# Side-chain changes in a minibinder for a YokE-like PH domain

The target is a YokE-like PH domain-containing protein from a Flavobacteriales bacterium.

Target sequence: MLFKTSQNQKKIREELVNICGKAYTLLEKIKYGFYGSPKYLLLNIRPTAFDIDFENYNDLVYCTIEMRTKGSAIYFRHKNEEYVLMSRYNQMSFLNNDGKLEAQVKNYILKLKIADTKAHKKFMQSFMKSRNFSSQ

Starting binder sequence: SRELARKLNSGEVKPSREQIELARRYLRRAEERGEKAAEKFLRLMDKNLEKIFSAESIEEFERELEKLLREV

Modelled complex:
Amino acid sequence: MLFKTSQNQKKIREELVNICGKAYTLLEKIKYGFYGSPKYLLLNIRPTAFDIDFENYNDLVYCTIEMRTKGSAIYFRHKNEEYVLMSRYNQMSFLNNDGKLEAQVKNYILKLKIADTKAHKKFMQSFMKSRNFSSQ
Amino acid sequence: SRELARKLNSGEVKPSREQIELARRYLRRAEERGEKAAEKFLRLMDKNLEKIFSAESIEEFERELEKLLREV
């Protein structure tokens, strides 16, 4: 689900726990490497929602991915607004084509560019590990 | 006195990637000594979260980790 973070913060916090689960503790992050993703360049998101329009927007948009116990939260800013896209792990997939990363997240398709290949590889290993935890 | 530890575990305060990566390197060094040493290192880190993450520099942070590694 896609939310604008300027909305009711209590509702967003409740939905974050409901959809994505609890945050990992610091020791869990250290033990399993479950810290967040590097920055990705967000090239496009489909379908559009709110007033998001990448075709008429000239500034760079970056996103980061936070892993939680049941799913992930994807954060980005566009036109001075912050958004969060929440999903369970079993509704997420990634395809890497020559440094371009396509993320399917429920009904959304995000086109991303990898800037830090080493950090990306580490993140994907941790993502798959966290997804495996959630399936048990 | 345990306020920082609580905030770190709730996600209210986020450690830097540098701090986490350094902590993971020291955990790996404990793992080289065996599974029991690694478990002890994690227990010592948990008991000392406030002191370790109150460090004013990355150099002080590493010195705290080194102290824990010597105790395993």

All structures here are computed rather than measured, so read every effect on binding as a prediction.

## 1. E21D

Problem: Binder E21, in helix 2, hydrogen-bonds to target Y35. Is E21D likely to harm binding?

Solution: No, it is likely neutral. D21 keeps the bond, so a shorter acid apparently suffices. The starting binder remains the working design.

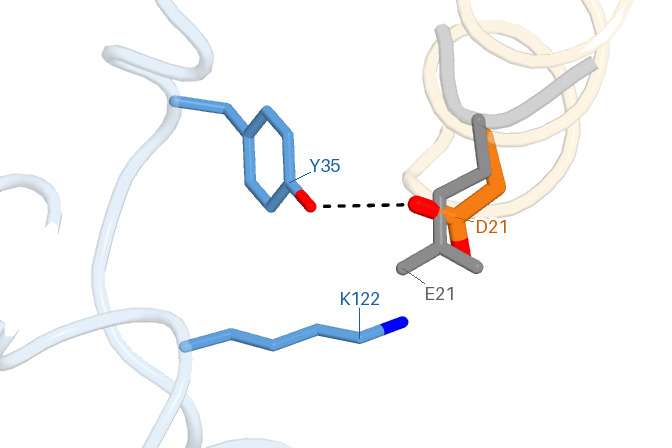
E21D beside target Y35 and K122, with the old side chain gray, the new one orange and target residues blue. Only one of the repeated predictions is pictured each time, with dashes for its possible hydrogen bonds; the description keeps to bonds found in a majority of the models.

## 2. L8A

Problem: Binder L8, in helix 1, rests against target L26. Does L8A enhance predicted affinity over the working design?

Solution: No, it is comparable, and the change is dropped. A8 has no stable contact, but the binder shifts and its I20 and F53 gain hydrophobic contacts that may compensate.

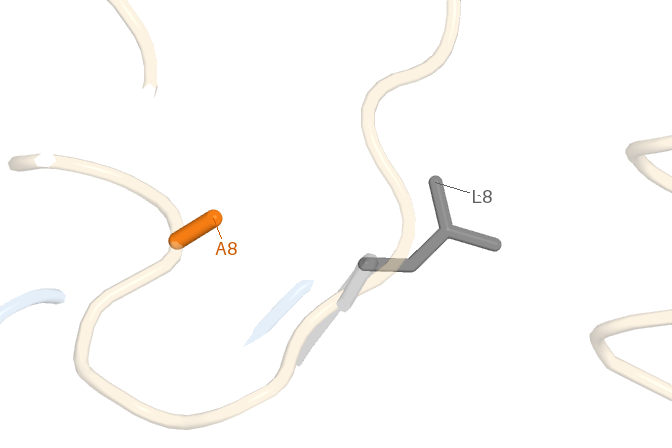
L8A, with no target residue near enough to draw.

## 3. L8N

Problem: L8N puts a polar amide in place of the same leucine beside target L26. How does it alter the interaction?

Solution: The modelled interaction is essentially unaltered, and L8 stays. N8 loses the contact while binder I20 gains target L26 and I30, again suggesting that the leucine is dispensable.

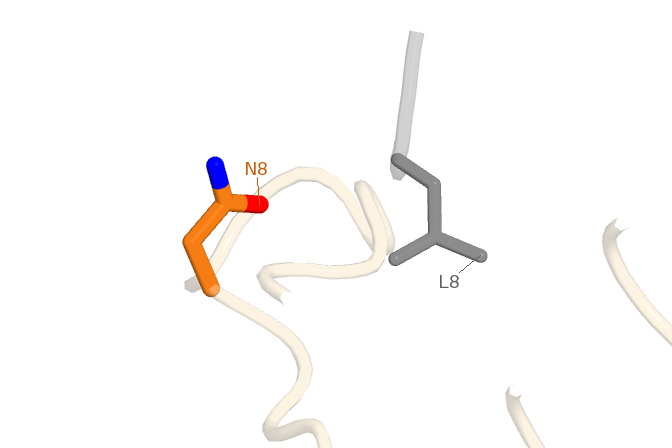
L8N, with no target residue within drawing range.

## 4. R17M

Problem: Binder R17, in helix 2, lies against target Y35 and hydrogen-bonds to the backbone of target G36. Is R17M likely to harm binding?

Solution: No, it is likely beneficial, and joins the working design. M17 gives up the bond, keeps Y35 and reaches target A119 and K122. Its flexible nonpolar chain probably suits the ring, methyl group and lysine stem there.

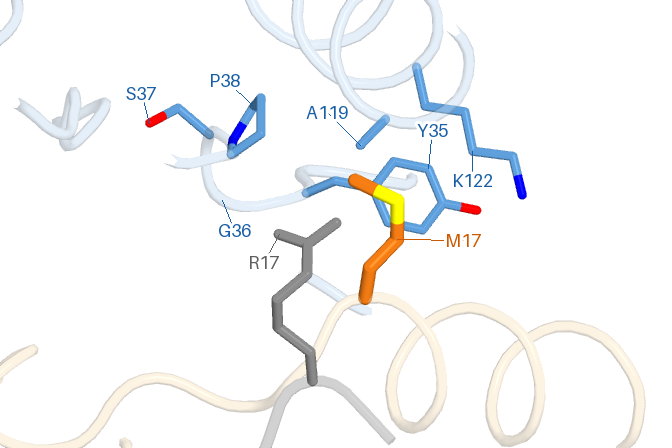
R17M near target Y35, G36, A119 and K122.

## 5. I20A

Problem: Binder I20, in helix 2, contacts target I30 and Y35. Does the I20A variant show enhanced predicted affinity?

Solution: No, it is greatly diminished. A20 still touches Y35 and adds a backbone hydrogen bond to it, but loses I30, while binder N9 and K14 lose their contacts. Alanine is probably too small to cover this hydrophobic surface.

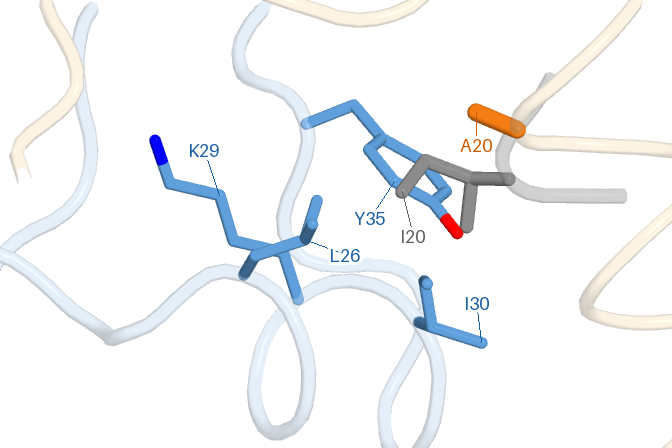
I20A among target L26, K29, I30 and Y35.

## 6. M45F

Problem: Binder M45, in helix 3, sits against target L27 and I30. How does M45F alter the interaction?

Solution: The predicted interaction is diminished. F45 keeps both partners and adds target L26, but binder N9, K14 and M17 each lose some contact. The rigid ring may seat the binder less well than pliable methionine.

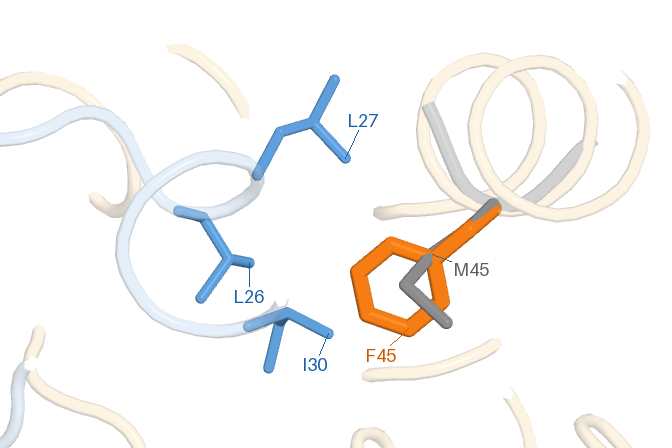
M45F beside target L26, L27 and I30.

## 7. N9S/G11L/E21D

Problem: Binder N9, in helix 1, touches target T25 and hydrogen-bonds to the backbone of target L26. The binder's loop residue G11 grazes target A23 and E66, and its E21 meets target Y35 and forms a salt bridge with target K122. Is N9S/G11L/E21D likely to harm binding?

Solution: Yes, likely severely. The variant cannot be placed reliably on the target. Losing a flexible glycine or disturbing the salt bridge might matter, but neither is isolated. The neutral result for E21D came before that bridge appeared.

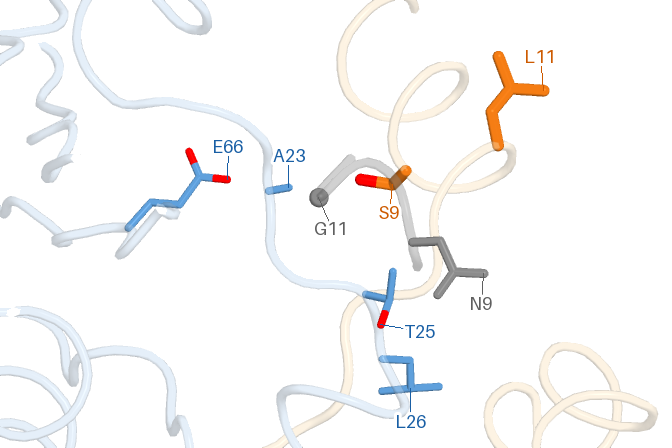
N9S/G11L near target A23, T25, L26 and E66.

## 8. N9S/P15D/I20L

Problem: Binder N9 contacts target T25 and L26, binder P15 in the loop meets target L26, and binder I20 covers target I30 and Y35. Does N9S/P15D/I20L enhance predicted affinity?

Solution: No, it is diminished. The binder shifts: its S9 meets target E66, L20 keeps the isoleucine's partners, D15 has no lasting contact, and M17 loses target A119 and K122. Aspartate may be a poor neighbour for target L26, though any of the changes could contribute.

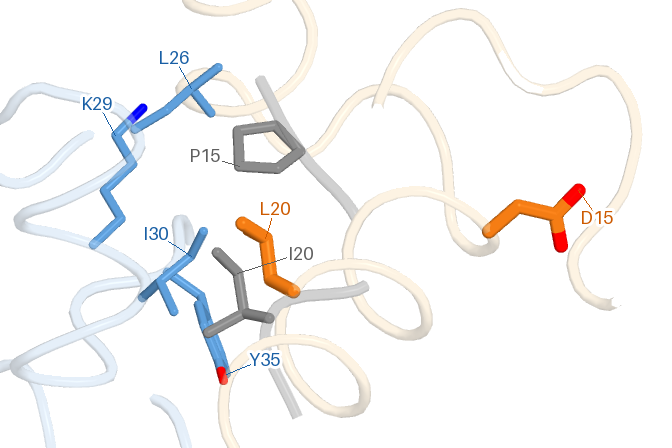
P15D/I20L with target L26, K29, I30 and Y35.

## 9. I20F

Problem: I20F puts an aromatic ring where the binder's isoleucine meets target I30 and Y35. How does it alter the interaction?

Solution: The predicted interaction is enhanced, and I20F joins R17M in the working design. F20 spans target K29, I30, G33, F34 and Y35. Its broad face probably fills the junction of target helix and loop more completely.

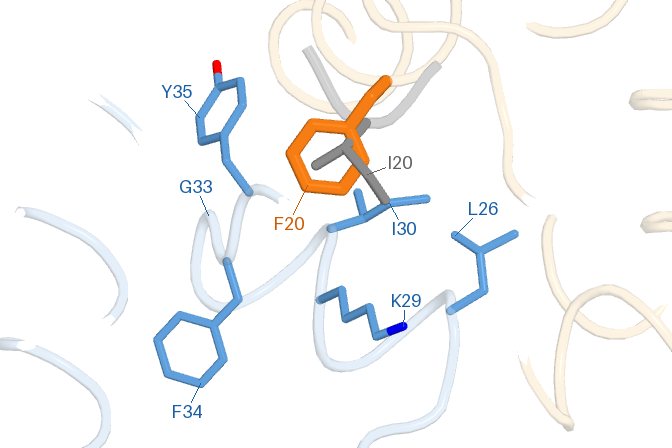
I20F against target K29, I30, G33, F34 and Y35.

## 10. L8R

Problem: Binder L8 still leans on target L26. Is the positive charge of L8R likely to harm binding?

Solution: No, it is likely neutral, and is not adopted. Like alanine and asparagine, arginine makes no persistent contact, which suggests that this position is peripheral.

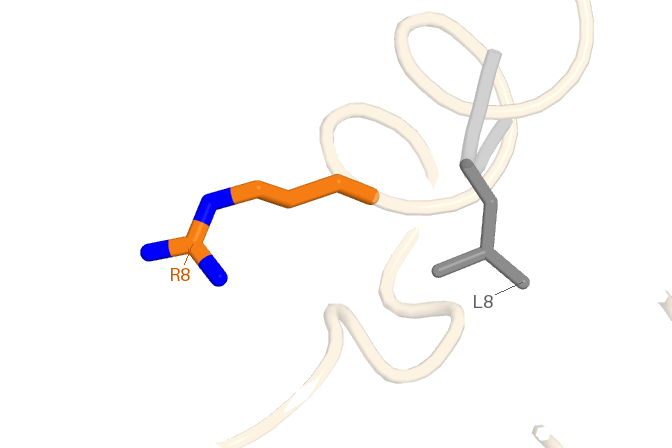
L8R, with no target residue close enough to show.

## 11. P15F/F20L/R24Q

Problem: Binder P15 touches target L26, and binder F20 fills the target's helix-loop junction. Binder R24, in helix 2, lies along target I30 and G33 and hydrogen-bonds to the target backbone at I30 and K31. Does P15F/F20L/R24Q enhance predicted affinity?

Solution: No, it is sharply diminished. F15 keeps target L26, but L20 reaches only target I30 and Y35, and Q24 retains only the bond to I30. Reduced coverage of the junction is a plausible cause, although the changes cannot be separated.

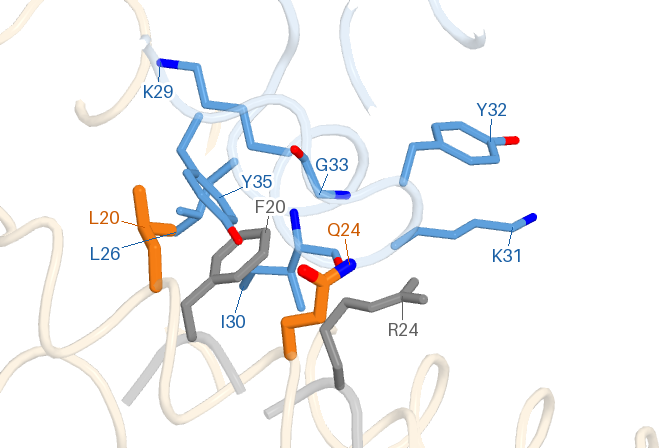
F20L/R24Q near target K29, I30, K31, G33 and Y35.

## 12. P15K/M17R/F20R

Problem: Binder P15 meets target L26, binder M17 meets target Y35, and binder F20 covers the junction. How does P15K/M17R/F20R alter the interaction?

Solution: The predicted interaction is greatly diminished, and no dependable bound arrangement emerges. Together, these positive charges probably suit a hydrophobic patch bordered by lysines poorly.

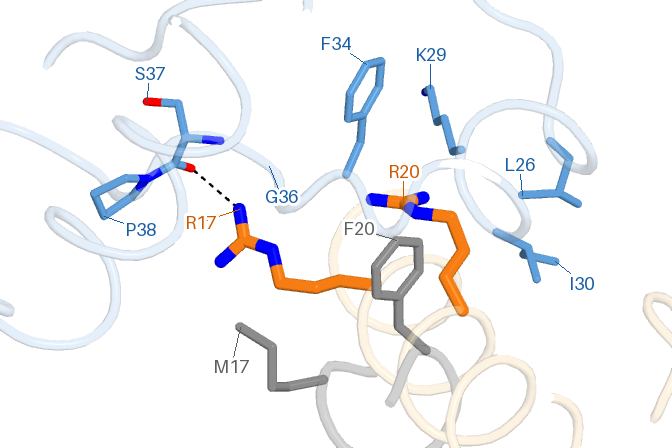
M17R/F20R with target K29, I30, F34 and G36.

## 13. A23V/R24L/L27A

Problem: In binder helix 2, A23 touches target I30, R24 bonds to the target backbone at I30 and K31, and L27 rests on those same residues. Is A23V/R24L/L27A likely to harm binding?

Solution: Yes, it is likely very harmful. The binder's placement is too uncertain for contacts to explain why. Crowding by valine and the loss of arginine's hydrogen bonds are both possibilities.

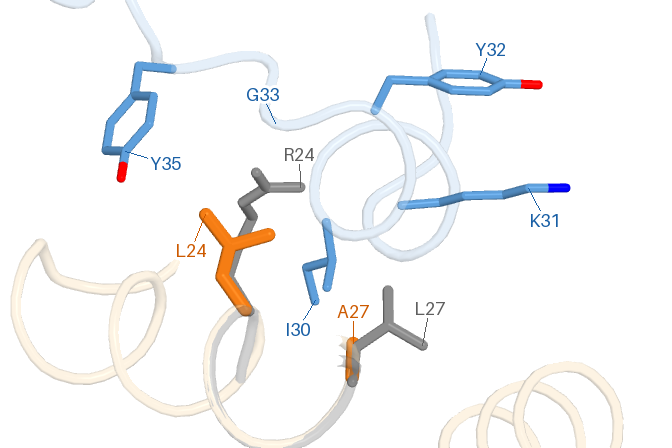
R24L/L27A near target I30, K31, G33 and Y35.

## 14. F20R

Problem: Binder F20 lies across target K29, I30, G33, F34 and Y35. Does F20R alone enhance predicted affinity?

Solution: No, it is greatly diminished. R20 makes only a hydrogen bond to the backbone of target F34, which apparently cannot replace the ring's nonpolar packing.

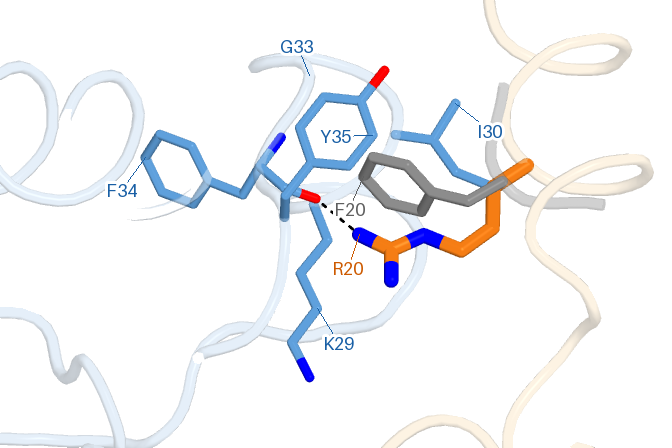
F20R among target K29, I30, G33, F34 and Y35.

## 15. R24Y/L27A/D46Q

Problem: Binder R24 bonds to the target backbone at I30 and K31, and binder L27 touches both residues. Binder D46, in helix 3, meets the target's own L27. How does R24Y/L27A/D46Q alter the interaction?

Solution: The predicted interaction is enhanced, and all three changes enter the working design. Y24 lies on target G33 without the backbone bonds, A27 only brushes target I30, and Q46 keeps target L27. Binder M17 and L49 regain target A119 and L26, respectively. A flat ring may fit well over glycine, and a neutral amide may suit leucine better than an acid does, but no single change can be credited.

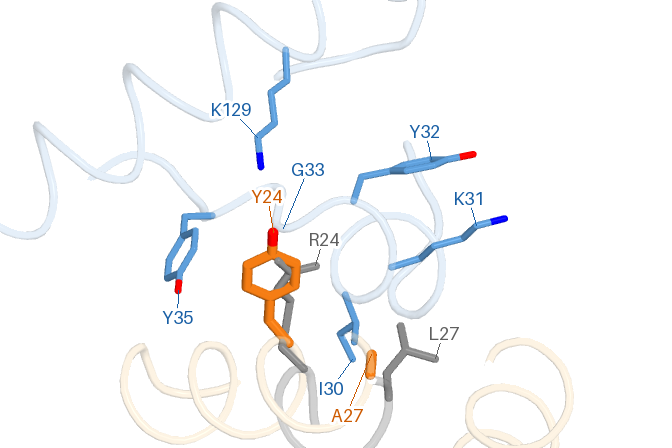
R24Y/L27A beside target I30, K31, G33 and K129.

## 16. F20S

Problem: Binder F20 still covers the junction from target K29 to Y35, now with binder Y24 nearby. Is F20S likely to harm binding?

Solution: Yes, likely severely. S20 holds no stable contact, the binder shifts, and its L8 and M17 lose their partners. Small, polar serine probably leaves the junction without an anchor.

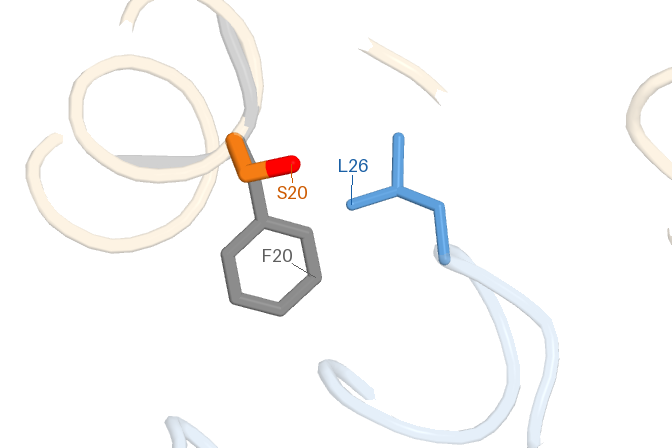
F20S with target L26.

## 17. F20Q

Problem: F20Q replaces the ring on that junction with a polar chain longer than serine. Does this variant show enhanced predicted affinity over the working design?

Solution: No, it is greatly diminished. Q20 merely grazes target L26 and K29, and the binder moves so that its Y24 meets them while its L8 and M17 disengage. Length seems no substitute for a hydrophobic face.

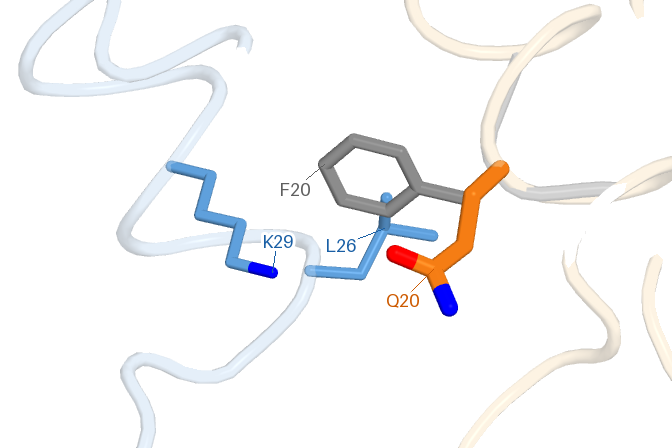
F20Q near target L26 and K29.

## 18. L49Y

Problem: Binder L49, in helix 3, rests on target L26. How does L49Y alter the interaction?

Solution: The predicted interaction is greatly diminished. Y49 still touches L26 and binder F53 joins it, so the contacts do not explain the loss. The larger, hydroxyl-bearing ring may fit poorly here.

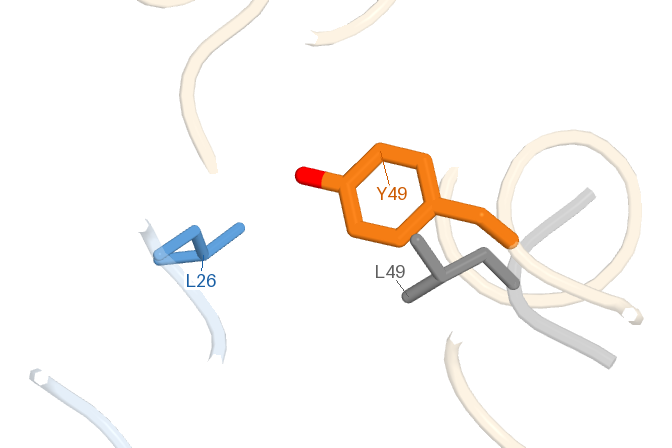
L49Y beside target L26.

## 19. A23W

Problem: Binder A23, in helix 2, sets its methyl group against target I30. Is A23W likely to harm binding?

Solution: Yes, it is likely very harmful, and no trustworthy placement is found. There is probably little room here, a reading that also fits the earlier variant containing A23V.

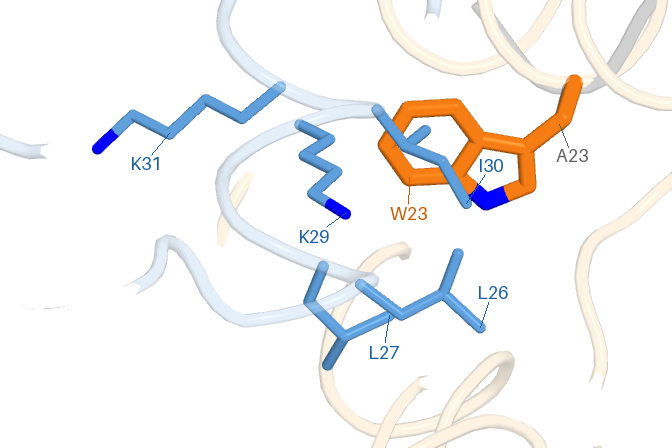
A23W with target L26, L27, K29, I30 and K31.

## What this target wants from a binder

The best design carries R17M/I20F/R24Y/L27A/D46Q. It is predicted to bind far better than the starting binder, and its interface is modelled with confidence.

Final binder sequence: SRELARKLNSGEVKPSMEQFELAYRYARRAEERGEKAAEKFLRLMQKNLEKIFSAESIEEFERELEKLLREV

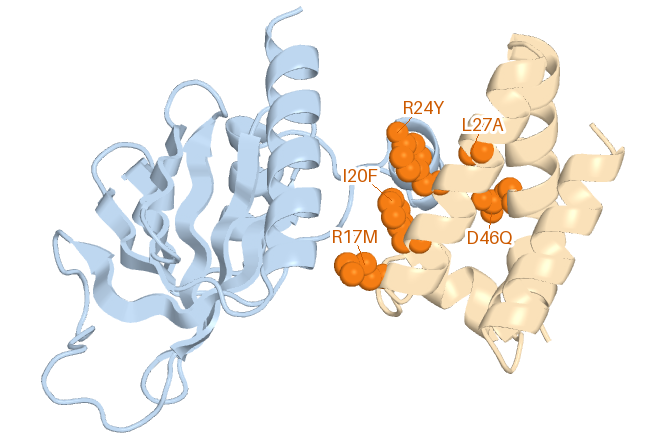
The final complex, with the target pale blue, the binder pale orange and side chains that differ from the start as orange spheres.

The predictions favor hydrophobic coverage of target L26, L27 and I30 and of the adjoining loop from G33 to Y35. Above all, they favor phenylalanine at binder position 20, spanning helix and loop. Methionine suits position 17, where it finally meets target Y35, K118 and A119. Binder Y24, A27 and Q46 are favored as a set, even at the cost of hydrogen bonds to the target backbone.

Around that core, the predictions favor keeping the binder's small A23, flexible M45 and aliphatic L49, while position 8 tolerates every replacement tried. They argue against small, polar or charged side chains at position 20, and against the bulky aromatics tried at positions 23, 45 and 49.